The target was a protein from Alphaproteobacteria annotated as succinate dehydrogenase, possibly a single domain of it. Its binding site was a mostly helical surface, and the binder was a 116-residue nanobody.

Target sequence: MLRVPLLLLALMAVSACDPAELVDNALKRTAYSVVFPVVNIDMPADPARKATNCILDTSSEAELRLLARDVGVEAGTATKATIRSIAVRPAAQACFAANGVPPLVGG

Starting nanobody: QLQLVESGGGLVQAGGSLRLSCTASGSVFDMGWFRQGPGKEREFVAYILIRIGSIYYADSVKGRFTISRDNAKNTLYLQMNSLKSEDTAVYYCAADGPEPLPETVWGKGTRVTVSS

Computed backbone of the complex, before any changes:
Amino acid sequence: MLRVPLLLLALMAVSACDPAELVDNALKRTAYSVVFPVVNIDMPADPARKATNCILDTSSEAELRLLARDVGVEAGTATKATIRSIAVRPAAQACFAANGVPPLVGG
Amino acid sequence: QLQLVESGGGLVQAGGSLRLSCTASGSVFDMGWFRQGPGKEREFVAYILIRIGSIYYADSVKGRFTISRDNAKNTLYLQMNSLKSEDTAVYYCAADGPEPLPETVWGKGTRVTVSS
């Protein structure tokens, strides 16, 4: 009798995760690929990474889905407007301040 | 229409404590506190990001102020200890409305005066 079935069961048990968290992480990674290039136009890569994380952390789930729809293409006017509307939000500006990201100057 | 009502402001001596409250009339997302001192721009004090559970404080208040929320009462608190004269300001509650596209709502503010 081979031990392979027991080993596979043990690996599955160790891998249990919250499905909602897995979906949220996938949306954030996808949205990151859309948001970072837009932010990096206006600032260097290091603050742009921090600003992008703040924007994603303060996005609603619906906003994350909206941003993620543009994966693989250059962001258009509507997507840039969405990013700007989130970034000027008090929650995002609080995250910027806490992480040493300069505040936005206008939109 | 979502409304935020602050309370708990007042006059207090330096070194003293105050607890601010902000009650929301409906569902809210992220919440926090800003303040505006005399002749100054409105500045961030403390924020709770509800979706991810993160809490942020301005450097000037770290270790002295504690933000918390009572979900059952739909109320945000700011416990302010070791108050300094530079904490004198009007304190504003801010909250984002619910999904799908949150809009930010502000309270009318509550005045805190810290005397020397």
């Amino acid at each position: 009798m081979l031990r392979v079935p027991l080993l596979l069961l043990a690996l599955m048990a160790v891998s249990a995760c919250d499905p909602a968290e897995l979906v949220d992480n996938a949306l954030k990674r996808t949205a990151y690929s859309v948001v970072f290039p837009v932010v990096n136009i206006d600032m260097p890569a290091d603050p742009a990474r921090k600003a992008t994380n703040c924007i994603l952390d303060t996005s609603s789930e619906a906003e994350l889905r909206l941003l993620a729809r543009d994966v693989g293409v250059e962001a258009g006017t509507a997507t840039k407007a969405t990013i700007r509307s989130i970034a000027v939000r008090p929650a995002a500006q609080a995250c910027f301040a806490a992480n040493g990201v300069p505040p936005l100057v206008g939109g | 229409q979502l409304q935020l009502v602050e309370s708990g402001g007042g006059l207090v001596q330096a070194g003293g404590s105050l607890r601010l409250s902000c009650t929301a009339s409906g569902s809210v997302f992220d919440m926090g506190w800003f303040r505006q001192g005399p002749g100054k721009e409105r500045e961030f004090v403390a924020y709770i990001l509800i979706r991810i559970g993160s809490i942020y404080y301005a450097d000037s208040v770290k270790g002295r102020f504690t933000i918390s929320r009572d979900n059952a009462k739909n109320t945000l608190y700011l416990q302010m200890n070791s108050l300094k004269s530079e904490d004198t300001a009007v304190y504003y509650c801010a909250a984002d409305g619910p999904e799908p596209l949150p809009e930010t709502v502000w309270g009318k503010g509550t005045r805190v005066t810290v005397s020397s």

The site consisted mainly of two stretches of the target, Leu56 to Leu66 and Thr82 to Asn99, together with Asp24. Residues are numbered sequentially along each chain, without an antibody numbering scheme. Every structure and every effect on binding described here was computed, and none was measured. Each design was made from, and compared with, the best one up to that point, called the template.

## Design 1: Ile52Thr and Pro102Asn

Ile52Thr in the nanobody's CDR2 loop and Pro102Asn in CDR3 were together predicted to stabilize the complex. Thr52 rested against the target's Asp57 as isoleucine had, giving that acid a more polar neighbor. Position 102 left target Ser60 and only grazed Arg89.

Nearby, the binder's Leu101 gained a backbone hydrogen bond to target Glu63 and contact with Ile86, while its Leu49 reached Asp57. Binder Glu99 lost contacts with target Ser60 and Glu61, but also escaped the latter's like charge. Neither edit could be credited alone, and both entered the template.

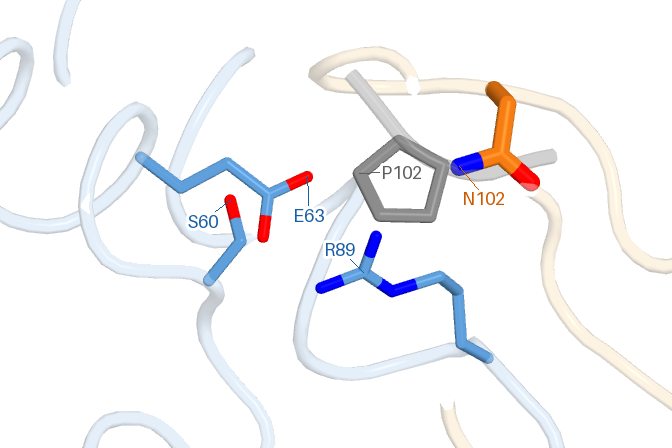
Pro102Asn is shown with the old side chain in gray, the new one in orange, and target Ser60, Glu63 and Arg89 in blue. Throughout, dashed lines are the polar contacts of just the one model drawn; only those that persist from model to model count as bonds in the text.

## Design 2: Thr104Glu

Thr104Glu, toward the end of CDR3, was predicted to destabilize the complex. Either side chain lay against target Pro90, but the binder's Leu101 lost its hold on target Glu63 and Ile86. The longer, charged residue may have shifted the loop, and the template kept threonine.

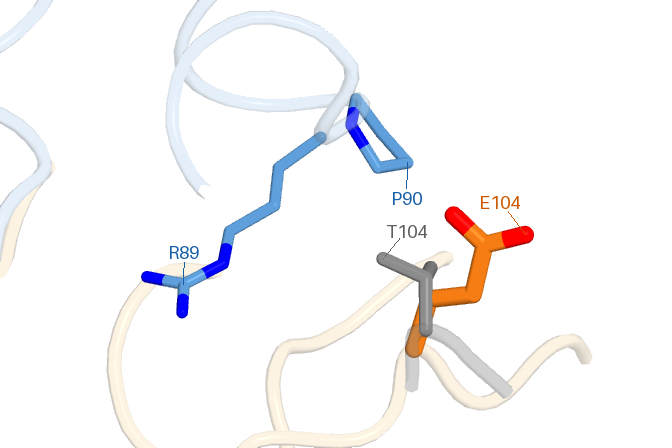
Thr104Glu is shown beside target Arg89 and Pro90.

## Design 3: Glu99His and Leu101Ser

Pairing Glu99His with Leu101Ser in CDR3 gave a complex predicted to be less stable. Position 99 made only glancing contact before and after. Leu101 had nestled against target Glu63, Thr82 and Ile86, whereas serine found no lasting partner. Lost nonpolar packing was the likelier cause, though the edits were not separated, and neither was kept.

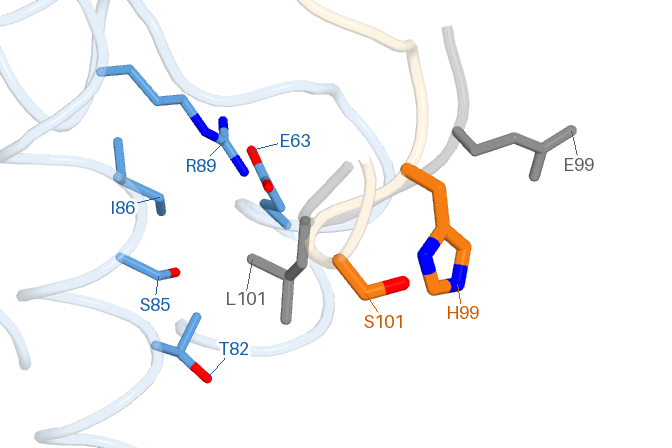
Leu101Ser and Glu99His appear with target Glu63, Thr82, Ser85, Ile86 and Arg89.

## Design 4: Pro100Gly

The prediction for Pro100Gly was a destabilized complex. Proline had only brushed target Ala62, Glu63 and Leu66, and glycine made no steady contact. The neighboring Leu101, however, came away from target Glu63 and Ile86. Proline restricts a backbone while glycine frees it, so Pro100 probably helped hold CDR3 in shape. It stayed.

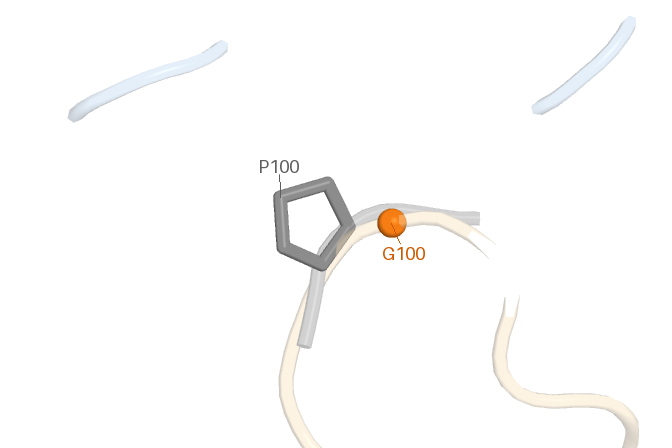
Pro100Gly is shown with the old binder laid onto the new pose, with no target residue close enough to draw.

## Design 5: Tyr56Arg and Leu101Tyr

Tyr56Arg, at the edge of CDR2, and Leu101Tyr were jointly predicted to destabilize the complex severely. In the template, Tyr56 covered target Cys95 and Ala98, and Leu101 lay against Thr82 and Ile86. The edited nanobody could not be placed reliably, so its contacts were unknown. A charge on the first patch or a bulky, hydroxyl-bearing ring on the second could have been responsible. Both edits were dropped.

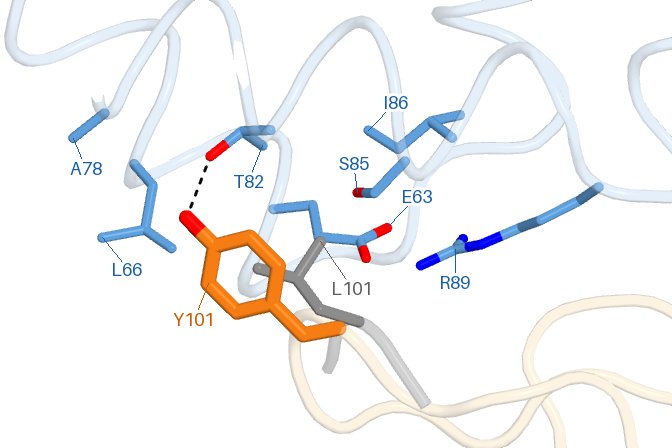
Leu101Tyr is shown among target residues including Glu63, Leu66, Thr82 and Ile86.

## Design 6: Leu101His

On its own, Leu101His was predicted to destabilize the complex. Histidine preserved the backbone hydrogen bond to target Glu63 and added a hydrogen bond to Thr82, but gave up the packing against Glu63 and Ile86. The polar bond apparently did not repay the lost packing, so leucine remained.

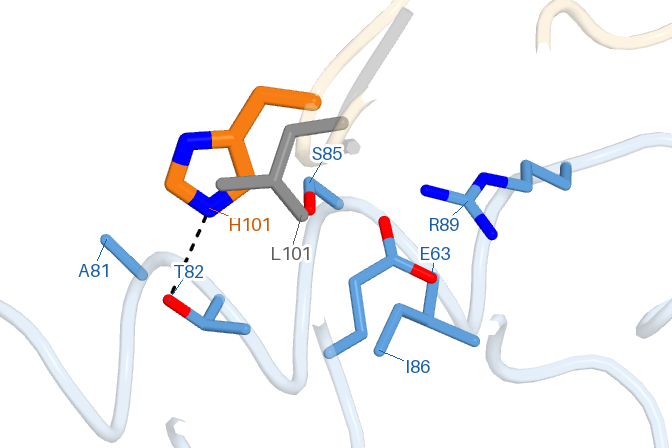
Leu101His appears with target residues including Glu63, Thr82 and Ile86.

## Design 7: Asp30His

In CDR1, Asp30His lowered the predicted stability of the complex. Histidine kept aspartate's contact with target Ala91 and also reached Thr58, so the contacts did not explain the decline. The ring may have been an awkward fit between those residues, and it was not retained.

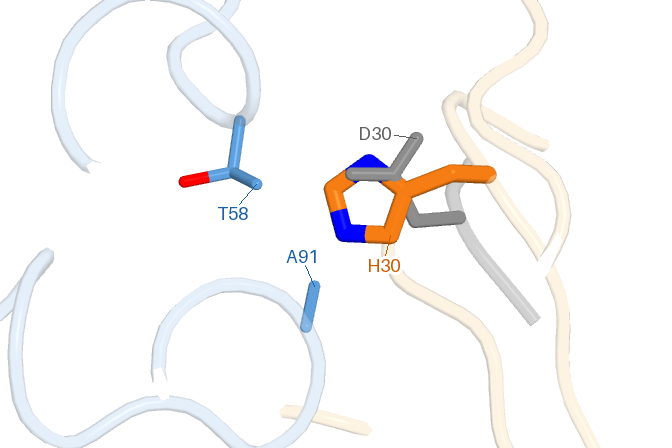
Asp30His is shown with target Thr58 and Ala91.

## Design 8: Asp30Asn

At the same position, Asp30Asn was predicted to stabilize the complex. Asparagine still touched target Ala91 and formed a hydrogen bond to the backbone of Thr58. It is about the size of aspartate, but its neutral amide can donate a hydrogen bond to a backbone carbonyl, which a carboxylate cannot. That plausibly explained the gain, and Asn30 joined the template.

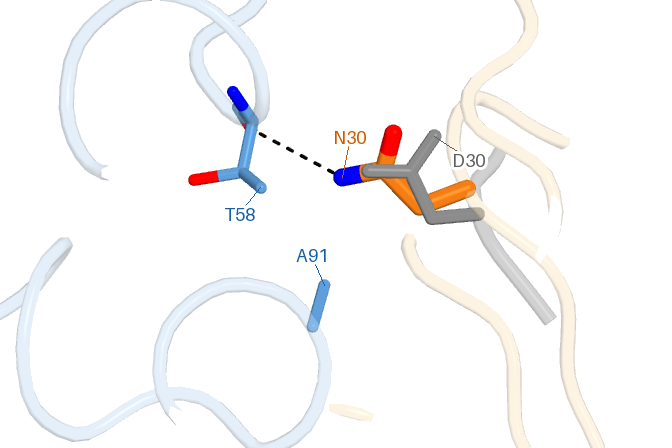
Asp30Asn is shown with target Thr58 and Ala91.

## Design 9: Asp96Glu and Asn102Ala

The CDR3 edits Asp96Glu and Asn102Ala left predicted stability about the same. The longer Glu96 formed a salt bridge with target Arg89, which aspartate had hardly reached, while position 102 skimmed that arginine in either form. Salt bridges often return little once the charges have shed their water, though the two edits might also have offset each other. Neither was adopted.

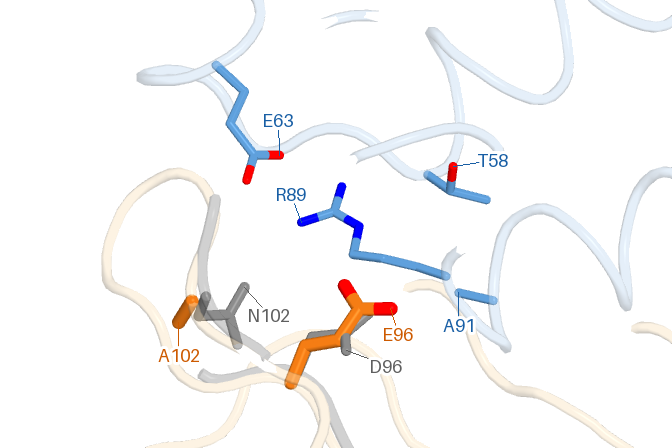
Asp96Glu and Asn102Ala appear with target Thr58, Glu63, Arg89 and Ala91.

## Design 10: Phe29Tyr

Phe29Tyr in CDR1 was predicted neither to stabilize nor to destabilize the complex. Both rings lay against target Ser59 and Ser60, and tyrosine added hydrogen bonds to Glu63 and Arg89. These may simply have replaced bonds to water. The template kept phenylalanine.

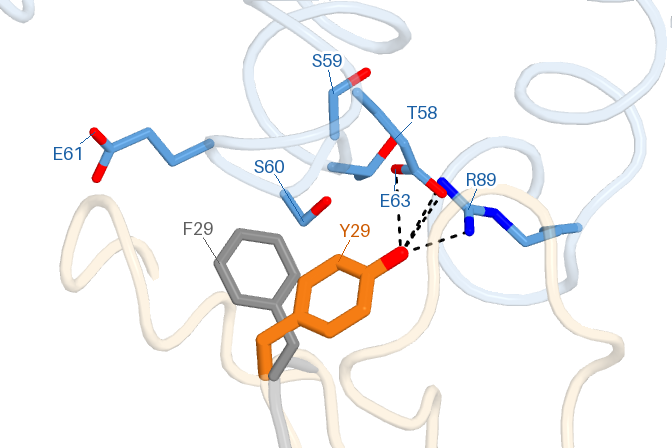
Phe29Tyr is shown with target residues including Ser59, Ser60, Glu63 and Arg89.

## Design 11: Asn30Arg

Asn30Arg was predicted to destabilize the complex by a wide margin. Asparagine had bonded to the backbone of target Thr58 and touched Ala91, but with arginine no trustworthy binding arrangement emerged. Together with the histidine result, this suggested little room for a large side chain here. Asn30 stayed.

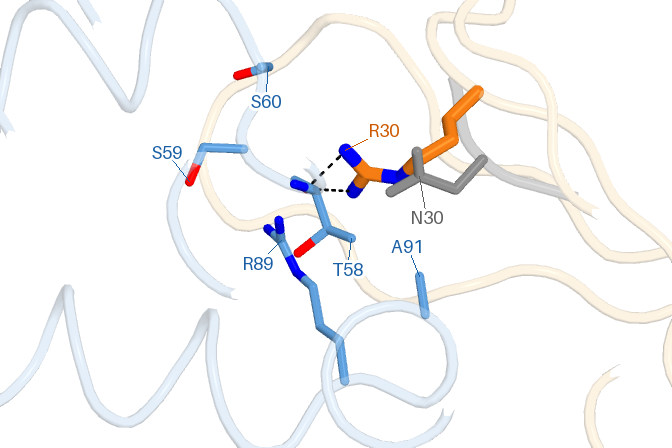
Asn30Arg appears with target Thr58, Ser59, Ser60, Arg89 and Ala91.

## Design 12: Leu49Gln

A less stable complex was predicted for Leu49Gln in CDR2. Leucine's packing against target Asp57 and Thr58 gave way to hydrogen bonds with the backbone of Asp57 and Ser59. The binder's Ser54 and Tyr56 also bonded to Asp57, but its Thr52 lost that residue, its Leu101 lost packing against target Glu63, and its Arg51 came near the like charge of target Lys28. The added polar bonds seemed not to cover these costs, and leucine was kept.

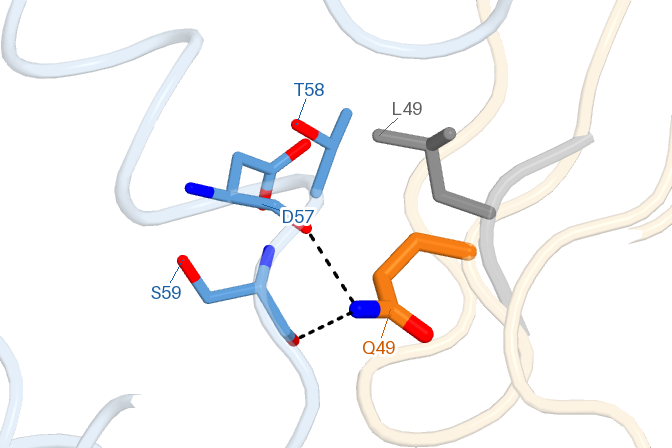
Leu49Gln is shown beside target Asp57, Thr58 and Ser59.

## Design 13: Ile50Arg

Ile50Arg, one residue along in CDR2, was predicted to stabilize the complex. Neither side chain made a lasting contact with the target, and the only addition was the binder's Arg51 settling against target Ser60. The contacts thus offered little explanation, although an indirect effect on the loop was possible. Arg50 was carried forward.

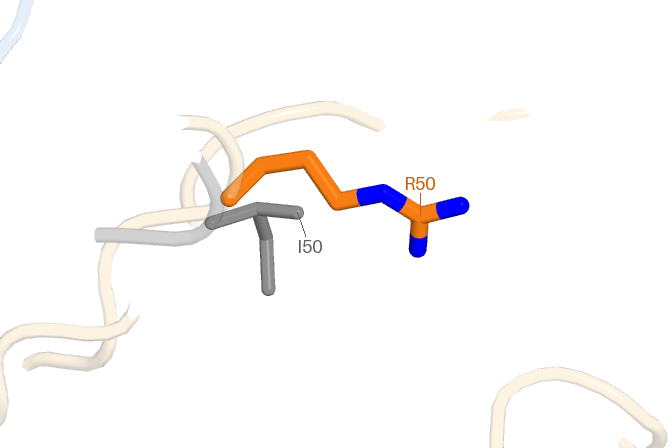
Ile50Arg is shown with no target residue near enough to draw.

## Design 14: Asn102Val

With Asn102Val, predicted stability was essentially unchanged. Valine, like asparagine, only grazed target Arg89. As with the earlier alanine, this suggested that the side chain contributed little directly, and asparagine remained.

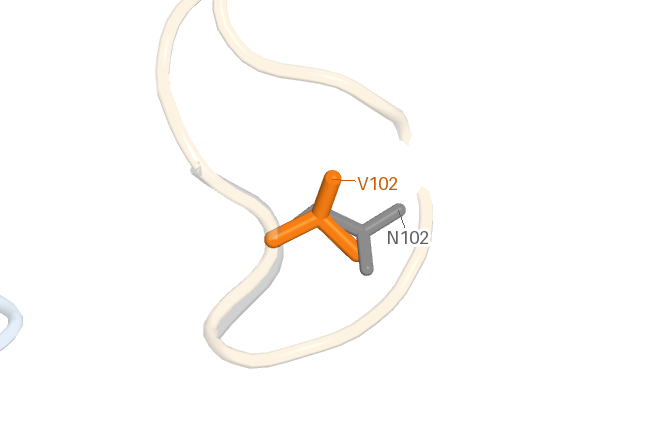
Asn102Val is shown alone, as no target residue lay close enough to draw.

## Design 15: Phe29Leu

Phe29Leu made no appreciable difference to the predicted stability of the complex. The ring's packing against target Ser59 and Ser60 shrank to a light touch on Ser60, and the binder's Arg51 lost its own contact with that serine. These contacts appeared to be dispensable, but the template kept Phe29.

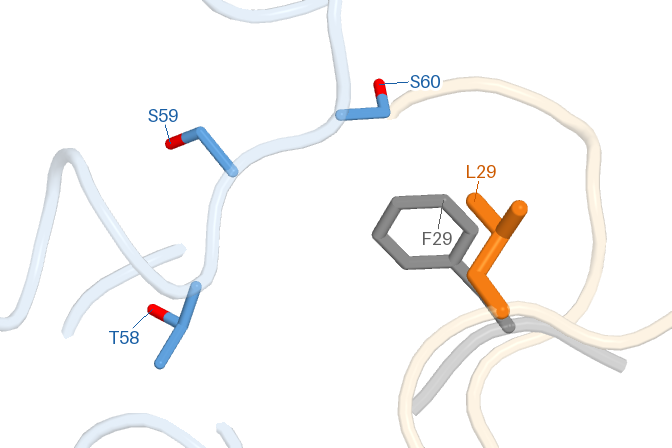
Phe29Leu appears with target Thr58, Ser59 and Ser60.

## Design 16: Leu101Phe

Leu101Phe was predicted to leave the complex about as stable as the template's. Phenylalanine preserved the backbone hydrogen bond to target Glu63 and the packing against Glu63, Thr82 and Ile86, and it also reached Leu66. The patch seemed to accept either hydrophobic residue without rewarding the extra size. Leucine stayed.

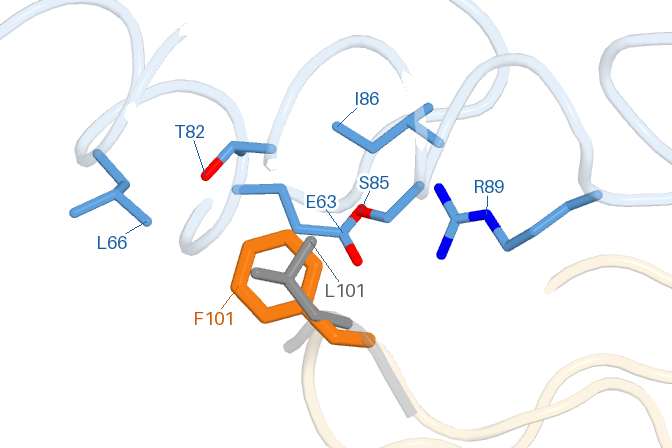
Leu101Phe is shown among target residues including Glu63, Leu66, Thr82 and Ile86.

## What the predictions favored

The best of the series was design 13, which carried Asp30Asn, Ile50Arg, Ile52Thr and Pro102Asn. It was predicted to form a far more stable complex than the starting nanobody, with a confidently modelled interface.

Best design: QLQLVESGGGLVQAGGSLRLSCTASGSVFNMGWFRQGPGKEREFVAYILRRTGSIYYADSVKGRFTISRDNAKNTLYLQMNSLKSEDTAVYYCAADGPEPLNETVWGKGTRVTVSS

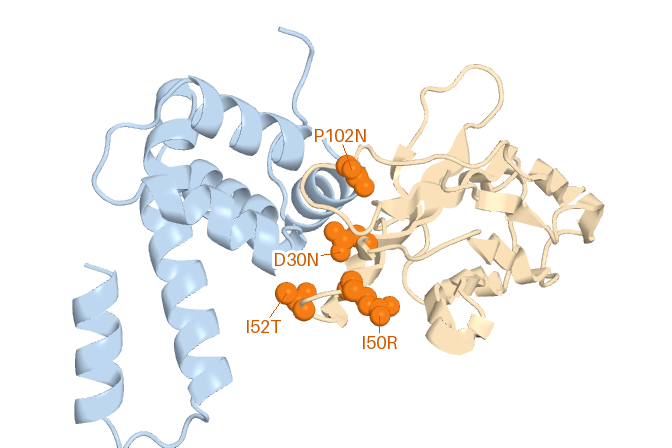
The whole complex is shown with the target in pale blue, the binder in pale orange, and side chains that differ from the start as orange spheres.

The modelled interface rested on nonpolar cover for the target helix running from Pro90 to Ala98, supplied by the binder's Phe34, Phe44, Tyr47, Tyr56, Thr104 and Trp106. Binder Arg51 added a salt bridge to target Asp24 and hydrogen bonds to the backbone of Leu56 and Ser59. Most of these binder residues were never varied, so their roles were inferred from contacts.

Among the edited binder positions, the predictions favored a small, neutral hydrogen bond donor at 30, leucine at 49, and leucine or phenylalanine at 101, with proline at 100 and threonine at 104 apparently supporting that loop. They also preferred arginine to isoleucine at 50, for no clear structural reason. Positions 29 and 102 tolerated several side chains.

The predictions went against large residues at 30, glycine at 100, glutamate at 104, and the pairing of Arg56 with Tyr101. They also disfavored trading hydrophobic packing at 49 or 101 for polar side chains, even when those made new hydrogen bonds.